The target is a YaaR family protein from Thermicanus.

Target sequence: MIEIVKHREAILQMKISRGSQKKEITSSFSLRTVRSSNGPAFDDLLEEKEEEQGARRLKSLLAEIEDQGGKLTLTRTLEDLNRYKKLVREFLDEALSQALRVEERVGSTYRGRMKVYRLVEEIDIHLARLTEEILRNQSEGLVLLEEIGEIKGLLINYFV

Starting minibinder sequence: SELARRIRSLRDEKETLKTKLEAAKEQLKGDPDELREIEAIADRMLARLDREIAELERKKRAQ

Modelled complex:
């Protein structure tokens, strides 16, 4: 239930977050469509640059997630958990945004959007378990490490 | 008795969880979606604790 609401909100945030992404997707889409008159080779170069920048953004977010995961295992606070979750959601939002852009270009045979949805479902399970551990008021660190490792593995596997 | 100690421990855990939830409400005032998620998880944990306490209390009465 909560996973589905978070999933729909992530999709809505991507469409509504024009304020935080206003300089990016909508304007770039219109400009890129008009610029397709520049010929195939120029459009291919622009797509390669955009894909490279997208990969760098995901890699940067993954590094931030790893750093915050380390902090969370030390502090075990709700505040650090919330920061960790927000970074993970930023990764998933960026991954979904990139997948939707490719789907618009390639068509419904592209499976990237569904790959991200499945990743979100798996990540939500582990985030819920992390939250339970923080709320349990126990000093056991092994469960936190295990769940952070599972999330890291899922994100790394997606990034490839 | 062992049952009485376990029941007391679970009740203490329940009160600790309630205190953490009240603190979370203050910390997460600006993030209602996250607060809803935390509340849902905490409610499930409380329900599990209540069921376990009820089971142990039944066992204690049967002694």
């Amino acid at each position: 239930m909560i996973e589905i609401v978070k999933h729909r909100e992530a999709i809505l945030q991507m469409k509504i977050s024009r304020g935080s992404q206003k300089k990016e997707i909508t304007s770039s889409f219109s400009l890129r469509t008009v610029r397709s008159s520049n010929g195939p080779a120029f459009d291919d170069l622009l797509e390669e640059k955009e894909e490279e920048q997208g990969a760098r953004r995901l890699k940067s977010l993954l590094a931030e997630i790893e750093d915050q995961g380390g902090k969370l295992t030390l502090t075990r606070t709700l505040e650090d958990l919330n920061r960790y979750k927000k970074l993970v959601r930023e990764f998933l939002d960026e991954a979904l945004s990139q997948a939707l852009r490719v789907e618009e270009r390639v068509g419904s045979t592209y499976r990237g959007r569904m790959k991200v949805y499945r990743l979100v479902e798996e990540i939500d399970i582990h985030l819920a378990r992390l939250t339970e551990e923080i709320l349990r008021n126990q000093s056991e660190g092994l469960v936190l490490l295990e769940e952070i490792g599972e999330i890291k593995g899922l994100l790394i596997n997606y990034f490839v | 008795s062992e049952l009485a100690r376990r029941i007391r421990s679970l009740r203490d855990e329940k009160e600790t969880l309630k205190t953490k939830l009240e603190a979370a409400k203050e910390q997460l005032k600006g993030d209602p979606d996250e607060l809803r998620e935390i509340e849902a998880i905490a409610d499930r944990m409380l329900a599990r604790l209540d069921r376990e306490i009820a089971e142990l209390e039944r066992k204690k009465r049967a002694q």

All structures and binding effects described here are computed predictions rather than measurements.

What happens when the binder changes leucine 28 to valine, glutamate 34 to proline and alanine 40 to glycine? It is predicted to bind far more weakly, so the starting design remains the baseline. Binder Glu34, in helix 2, normally forms salt bridges with the target's Lys85 and Arg89. Proline removes that charge, and both proline and glycine tend to disrupt helices. Either effect could matter, but the variant has no reliable modelled position to inspect.

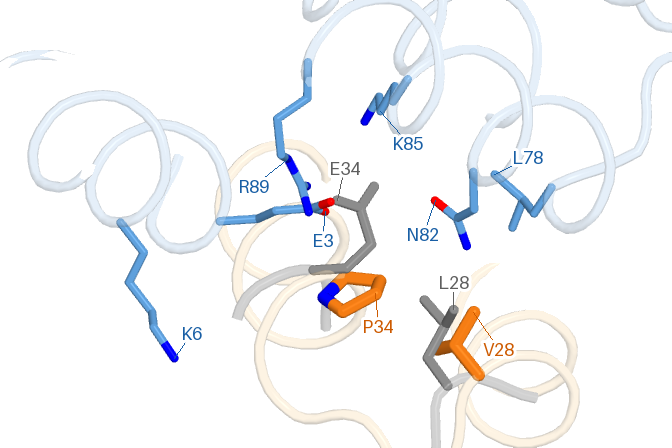
Glutamate 34 to proline and leucine 28 to valine near target Leu78, Asn82, Lys85 and Arg89, with old side chains gray, new ones orange and target residues blue. Each close-up shows one of several predicted models, with close polar atoms joined by dashes; a bond that most other predictions lack is treated as absent in the text.

How about alanine 24 to histidine with arginine 48 to phenylalanine? The modelled interaction gets much weaker, and both are dropped. In the baseline, binder Ala24 grazes target Leu78, while binder Arg48 pairs with target Glu132. The new rings may be hard to accommodate, though the variant's placement is too uncertain to tell.

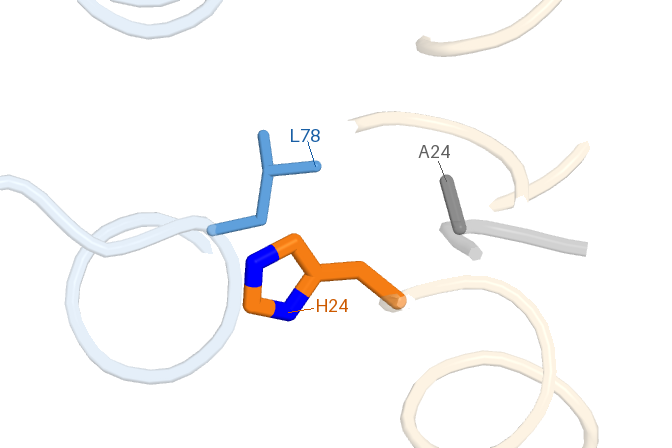
Alanine 24 to histidine beside target Leu78.

Does changing glutamate 34 to aspartate, on its own, make a difference? It gives a poorer predicted binder, so glutamate stays. Aspartate still lies against target Asn82 and pairs with Arg89, but the salt bridge to Lys85 disappears. The charge is the same and the side chain is one carbon shorter, which suggests that this position needs reach as well as negative charge.

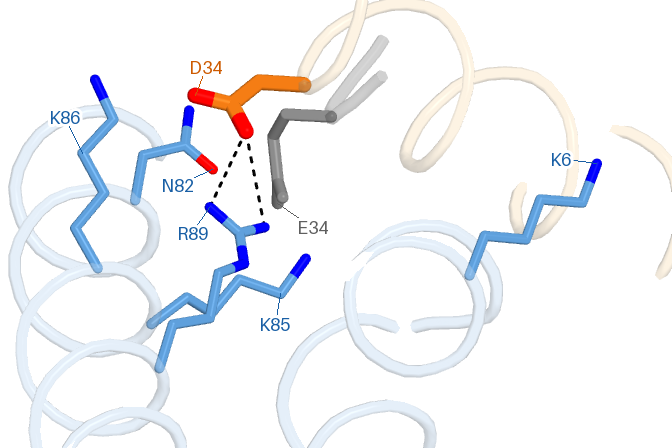
Glutamate 34 to aspartate among target Asn82, Lys85, Lys86 and Arg89.

And what of arginine 48 to lysine? Predicted binding is about the same, and the baseline keeps arginine. Lysine fails to maintain the salt bridge to target Glu132, while binder Leu28 settles against target Asn82. Either that bridge contributes little or the new packing offsets its loss.

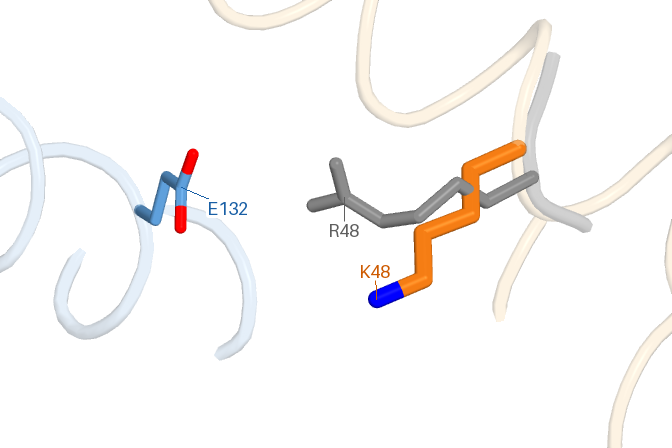
Arginine 48 to lysine beside target Glu132.

What follows from alanine 24 to valine together with glutamate 37 to aspartate? The modelled interaction is essentially unchanged, and neither is kept. The larger Val24 rests on target Leu78, as the binder's Gln27, Leu28 and Ile38 now also do. Meanwhile the shorter Asp37 holds on to target Arg89 but loses Lys85. Added packing and a lost salt bridge may be cancelling out.

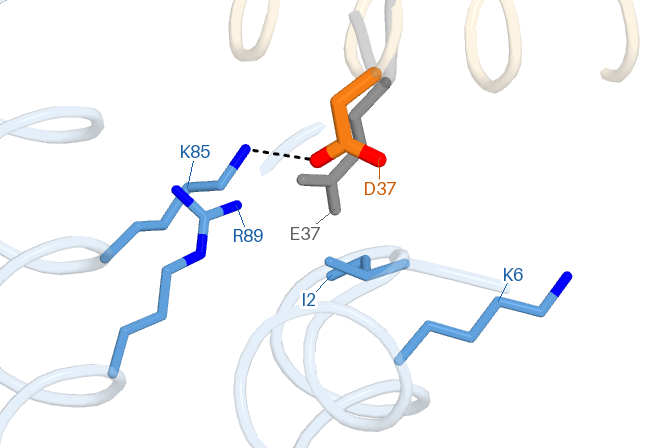
Glutamate 37 to aspartate with target Ile2, Lys6, Lys85 and Arg89.

Where does leucine 17 to isoleucine, in helix 1, take the design? It is predicted to bind more tightly and becomes the baseline. Isoleucine branches closer to the backbone, and it only brushes target Leu135, which leucine packed against. Elsewhere, binder Glu13 gains packing and a salt bridge with target Arg136, and binder Leu28 meets target Asn82, although binder Ile41 leaves target Glu132. The benefit therefore seems indirect, perhaps from a small shift in how the helix sits.

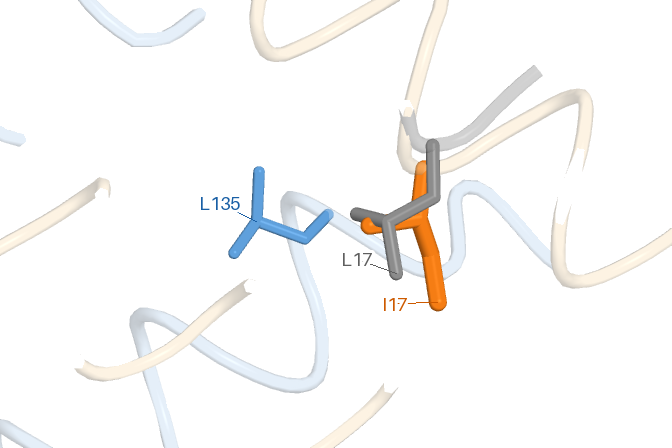
Leucine 17 to isoleucine beside target Leu135.

What if a round combines isoleucine 17 to phenylalanine, lysine 20 to methionine and isoleucine 41 to leucine? The result is a far poorer predicted binder and is set aside. In the baseline, Ile17 and Lys20 lie by target Leu135, and Ile41 sits on target Ala128 and Thr131. Reshaping all three may spoil the fit along that target helix, but without a dependable model of the complex no single change can be blamed.

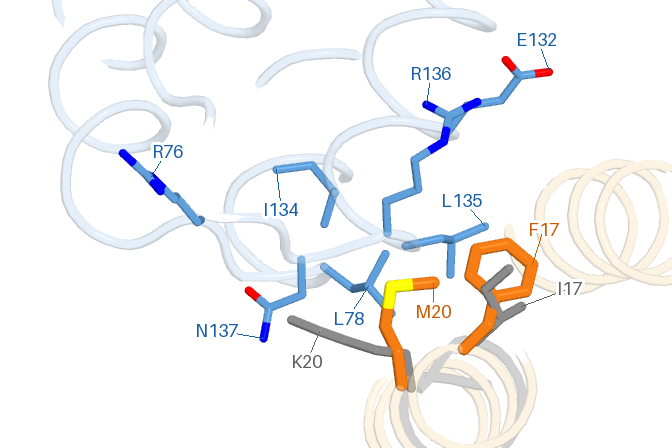
Lysine 20 to methionine and isoleucine 17 to phenylalanine, overlaid on the earlier pose, near target Ile134, Leu135, Arg136 and Asn137.

How does the binder respond to glutamate 13 to leucine plus glutamate 34 to lysine? The pair is predicted to destabilize the complex greatly, and the baseline stands. No convincing bound arrangement emerges, but the old contacts suggest why. Leucine cannot replace the salt bridge to target Arg136, and lysine would bring a positive charge toward the target's positive Lys85 and Arg89.

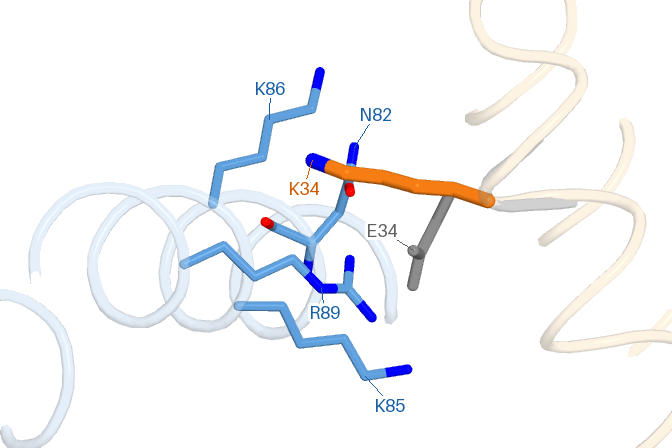
Glutamate 34 to lysine, overlaid on the earlier pose, with target Asn82, Lys85, Lys86 and Arg89.

What does alanine 42 to valine do? The design is predicted to bind worse, so alanine remains. Either residue only skims target Leu135, yet with valine the binder's Leu28 and Asp31 lose their contacts with target Asn82, and its Ile38 comes off target Leu135. The extra bulk plausibly shifts the binder's helices, with effects well beyond the changed site.

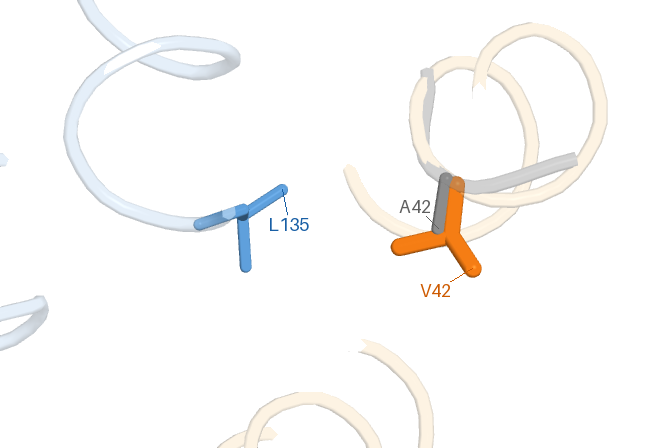
Alanine 42 to valine near target Leu135, with the old binder overlaid on the new pose.

What comes of lysine 18 to tyrosine, isoleucine 38 to valine and alanine 47 to valine? The modelled interaction gets stronger, and all three enter the baseline. Val38 keeps the hydrophobic contact with target Leu135 and adds Leu78. That same Leu78 gains packing from binder Leu28 and a backbone hydrogen bond with binder Gln27, while binder Glu34 nestles against target Lys85. Positions 18 and 47 make no lasting contact before or after, so Val38 is the likeliest contributor, though this round does not isolate it.

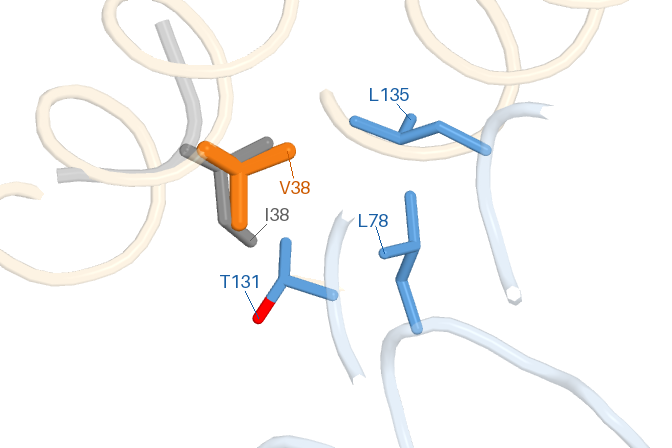
Isoleucine 38 to valine among target Leu78, Thr131 and Leu135.

What is the effect of a charge reversal, arginine 51 to glutamate? The variant is predicted to bind about as well as the baseline and is not adopted. Neither side chain engages the target consistently from this part of helix 2, which probably explains the indifference to charge.

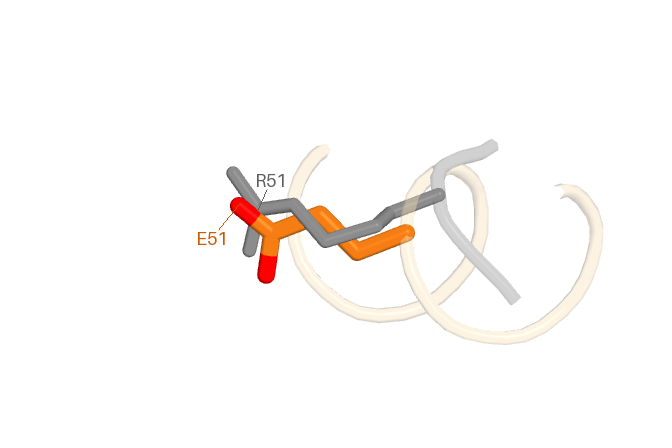
Arginine 51 to glutamate, with no target residue near enough to draw.

And lysine 60 to leucine? Predicted binding holds roughly level, and lysine stays. This position is near the binder's C-terminus, where neither residue has a steady partner on the target, so a hydrophobic side chain presumably has no target surface to bury against.

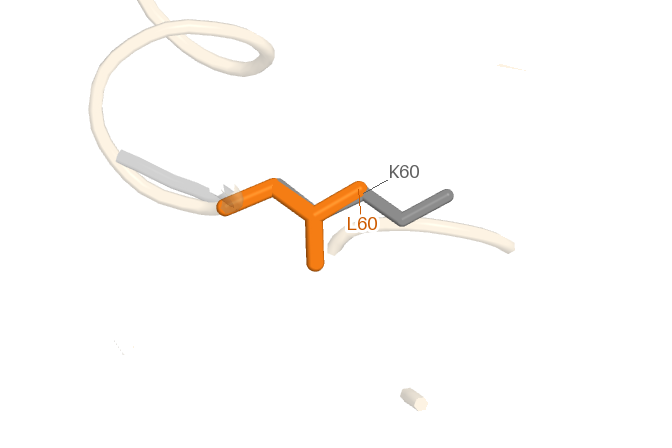
Lysine 60 to leucine, with the old binder overlaid on the new pose and no target residue in range.

How do lysine 20 to arginine, glutamate 34 to arginine and alanine 42 to phenylalanine fare together? The variant is predicted to bind far worse and is discarded. It cannot be placed on the target with confidence, so the reasons are inferred. Arg34 would face the positive target residues Lys85 and Arg89, and Phe42 adds bulk where even valine is unfavorable. The effect of Arg20, next to target Leu135, cannot be separated from these.

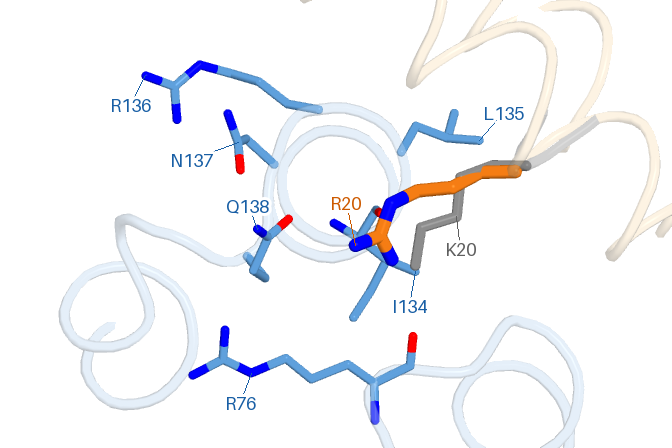
Lysine 20 to arginine, overlaid on the earlier pose, near target Arg76, Ile134, Leu135 and Asn137.

What about lysine 20 to phenylalanine, aspartate 31 to proline and arginine 48 to glutamine? These are predicted to destabilize the complex severely, and none is retained. In the baseline, Asp31 in the binder's loop hydrogen-bonds to target Asn82 and pairs with Lys86, which proline's side chain cannot do. Glutamine gives up the charge facing target Glu132, and phenylalanine puts a rigid ring by target Leu135. The costs may add up, but there is no trustworthy structure to check.

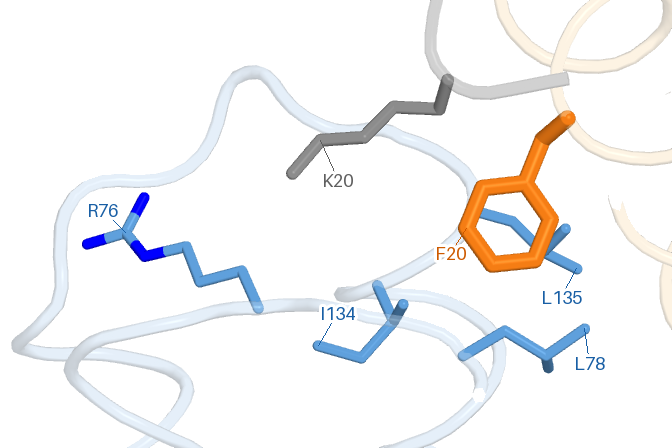
Lysine 20 to phenylalanine with target Arg76, Leu78, Ile134 and Leu135.

What happens when alanine 24 to valine is paired with aspartate 31 to glutamate? The design is predicted to bind more weakly, leaving the baseline as it is. Val24 again meets target Leu78, and the binder's Lys20 and Val38 gain contacts with target Ile134 and Thr131, respectively. However, Glu31 keeps the bridge to target Lys86 while losing the hydrogen bond to Asn82. Binder Leu28 also leaves target Leu78, and binder Glu34 stops packing against target Asn82 and Lys85. Since Val24 appeared earlier in a neutral pair, suspicion falls on the longer loop residue, without proof.

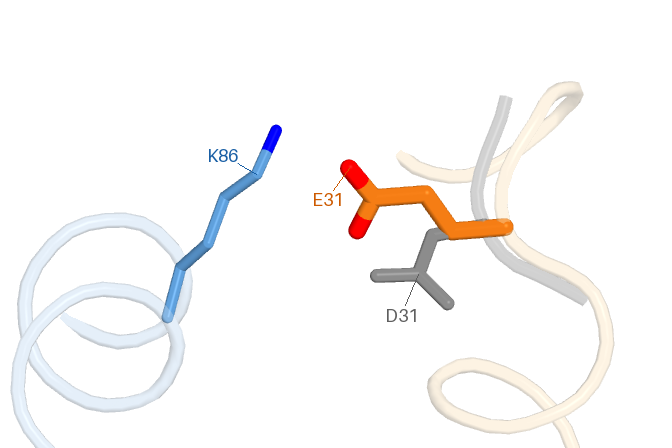
Aspartate 31 to glutamate beside target Lys86, with the old binder overlaid on the new pose.

What do lysine 20 to asparagine and alanine 24 to glycine bring? Together they are predicted to stabilize the complex, and both are carried forward. Asn20 lies against target Leu135 as lysine did, and it also hydrogen-bonds to the backbone of Ile134 and Leu135. A short amide suits the end of a target helix, where backbone groups often lack partners. Gly24, like alanine, hardly reaches target Leu78, while binder Val38 gains packing on target Thr131. The hydrogen bonds are a plausible explanation, but glycine may also help by allowing a closer approach.

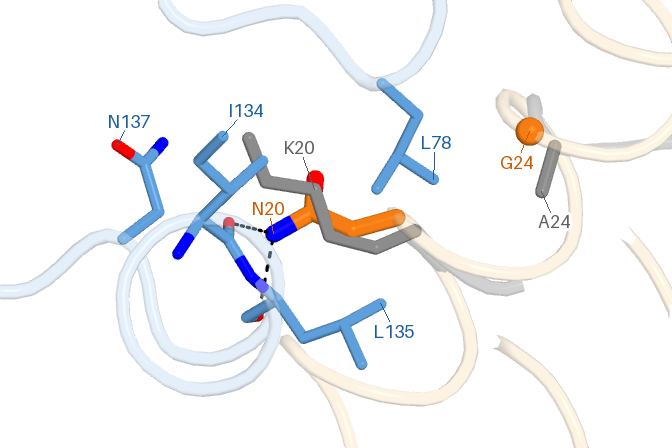
Lysine 20 to asparagine and alanine 24 to glycine near target Leu78, Ile134, Leu135 and Asn137, with the old binder overlaid on the new pose.

This design is the best overall, a far better predicted binder than the start, with a confidently modelled interface. It carries Ile17, Tyr18, Asn20, Gly24, Val38 and Val47.

Final sequence: SELARRIRSLRDEKETIYTNLEAGKEQLKGDPDELREVEAIADRMLVRLDREIAELERKKRAQ

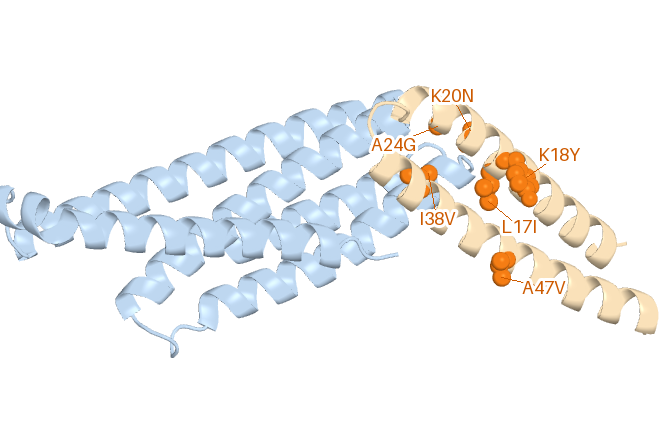
The whole final complex, with the target pale blue, the binder pale orange and side chains that differ from the start as orange spheres.

So what does this target want from a binder? The predictions favor a hydrophobic center of moderately sized side chains, with the binder's Leu28, Val38, Ile41 and Met45 covering the target's Leu78, Ala128, Thr131 and Leu135. Beside it they favor acids of suitable length: aspartate at binder position 31 for target Asn82 and Lys86, and glutamate at 34 and 37 to reach target Lys85. On helix 1 they favor isoleucine at 17, with Glu13 facing target Arg136 and the amides of Asn20 and Gln27 bonding to the target's backbone. Binder Arg48 pairs with target Glu132, though lysine does about as well, and the changes tried at 51 and 60 matter little.

The predictions argue against shortening binder Glu34 or enlarging Ala42. With less certainty, since these changes come only in combinations, they also argue against positive charge at 34, proline at 31 or 34, a longer acid at 31, and aromatic rings at 17, 20, 24 or 48.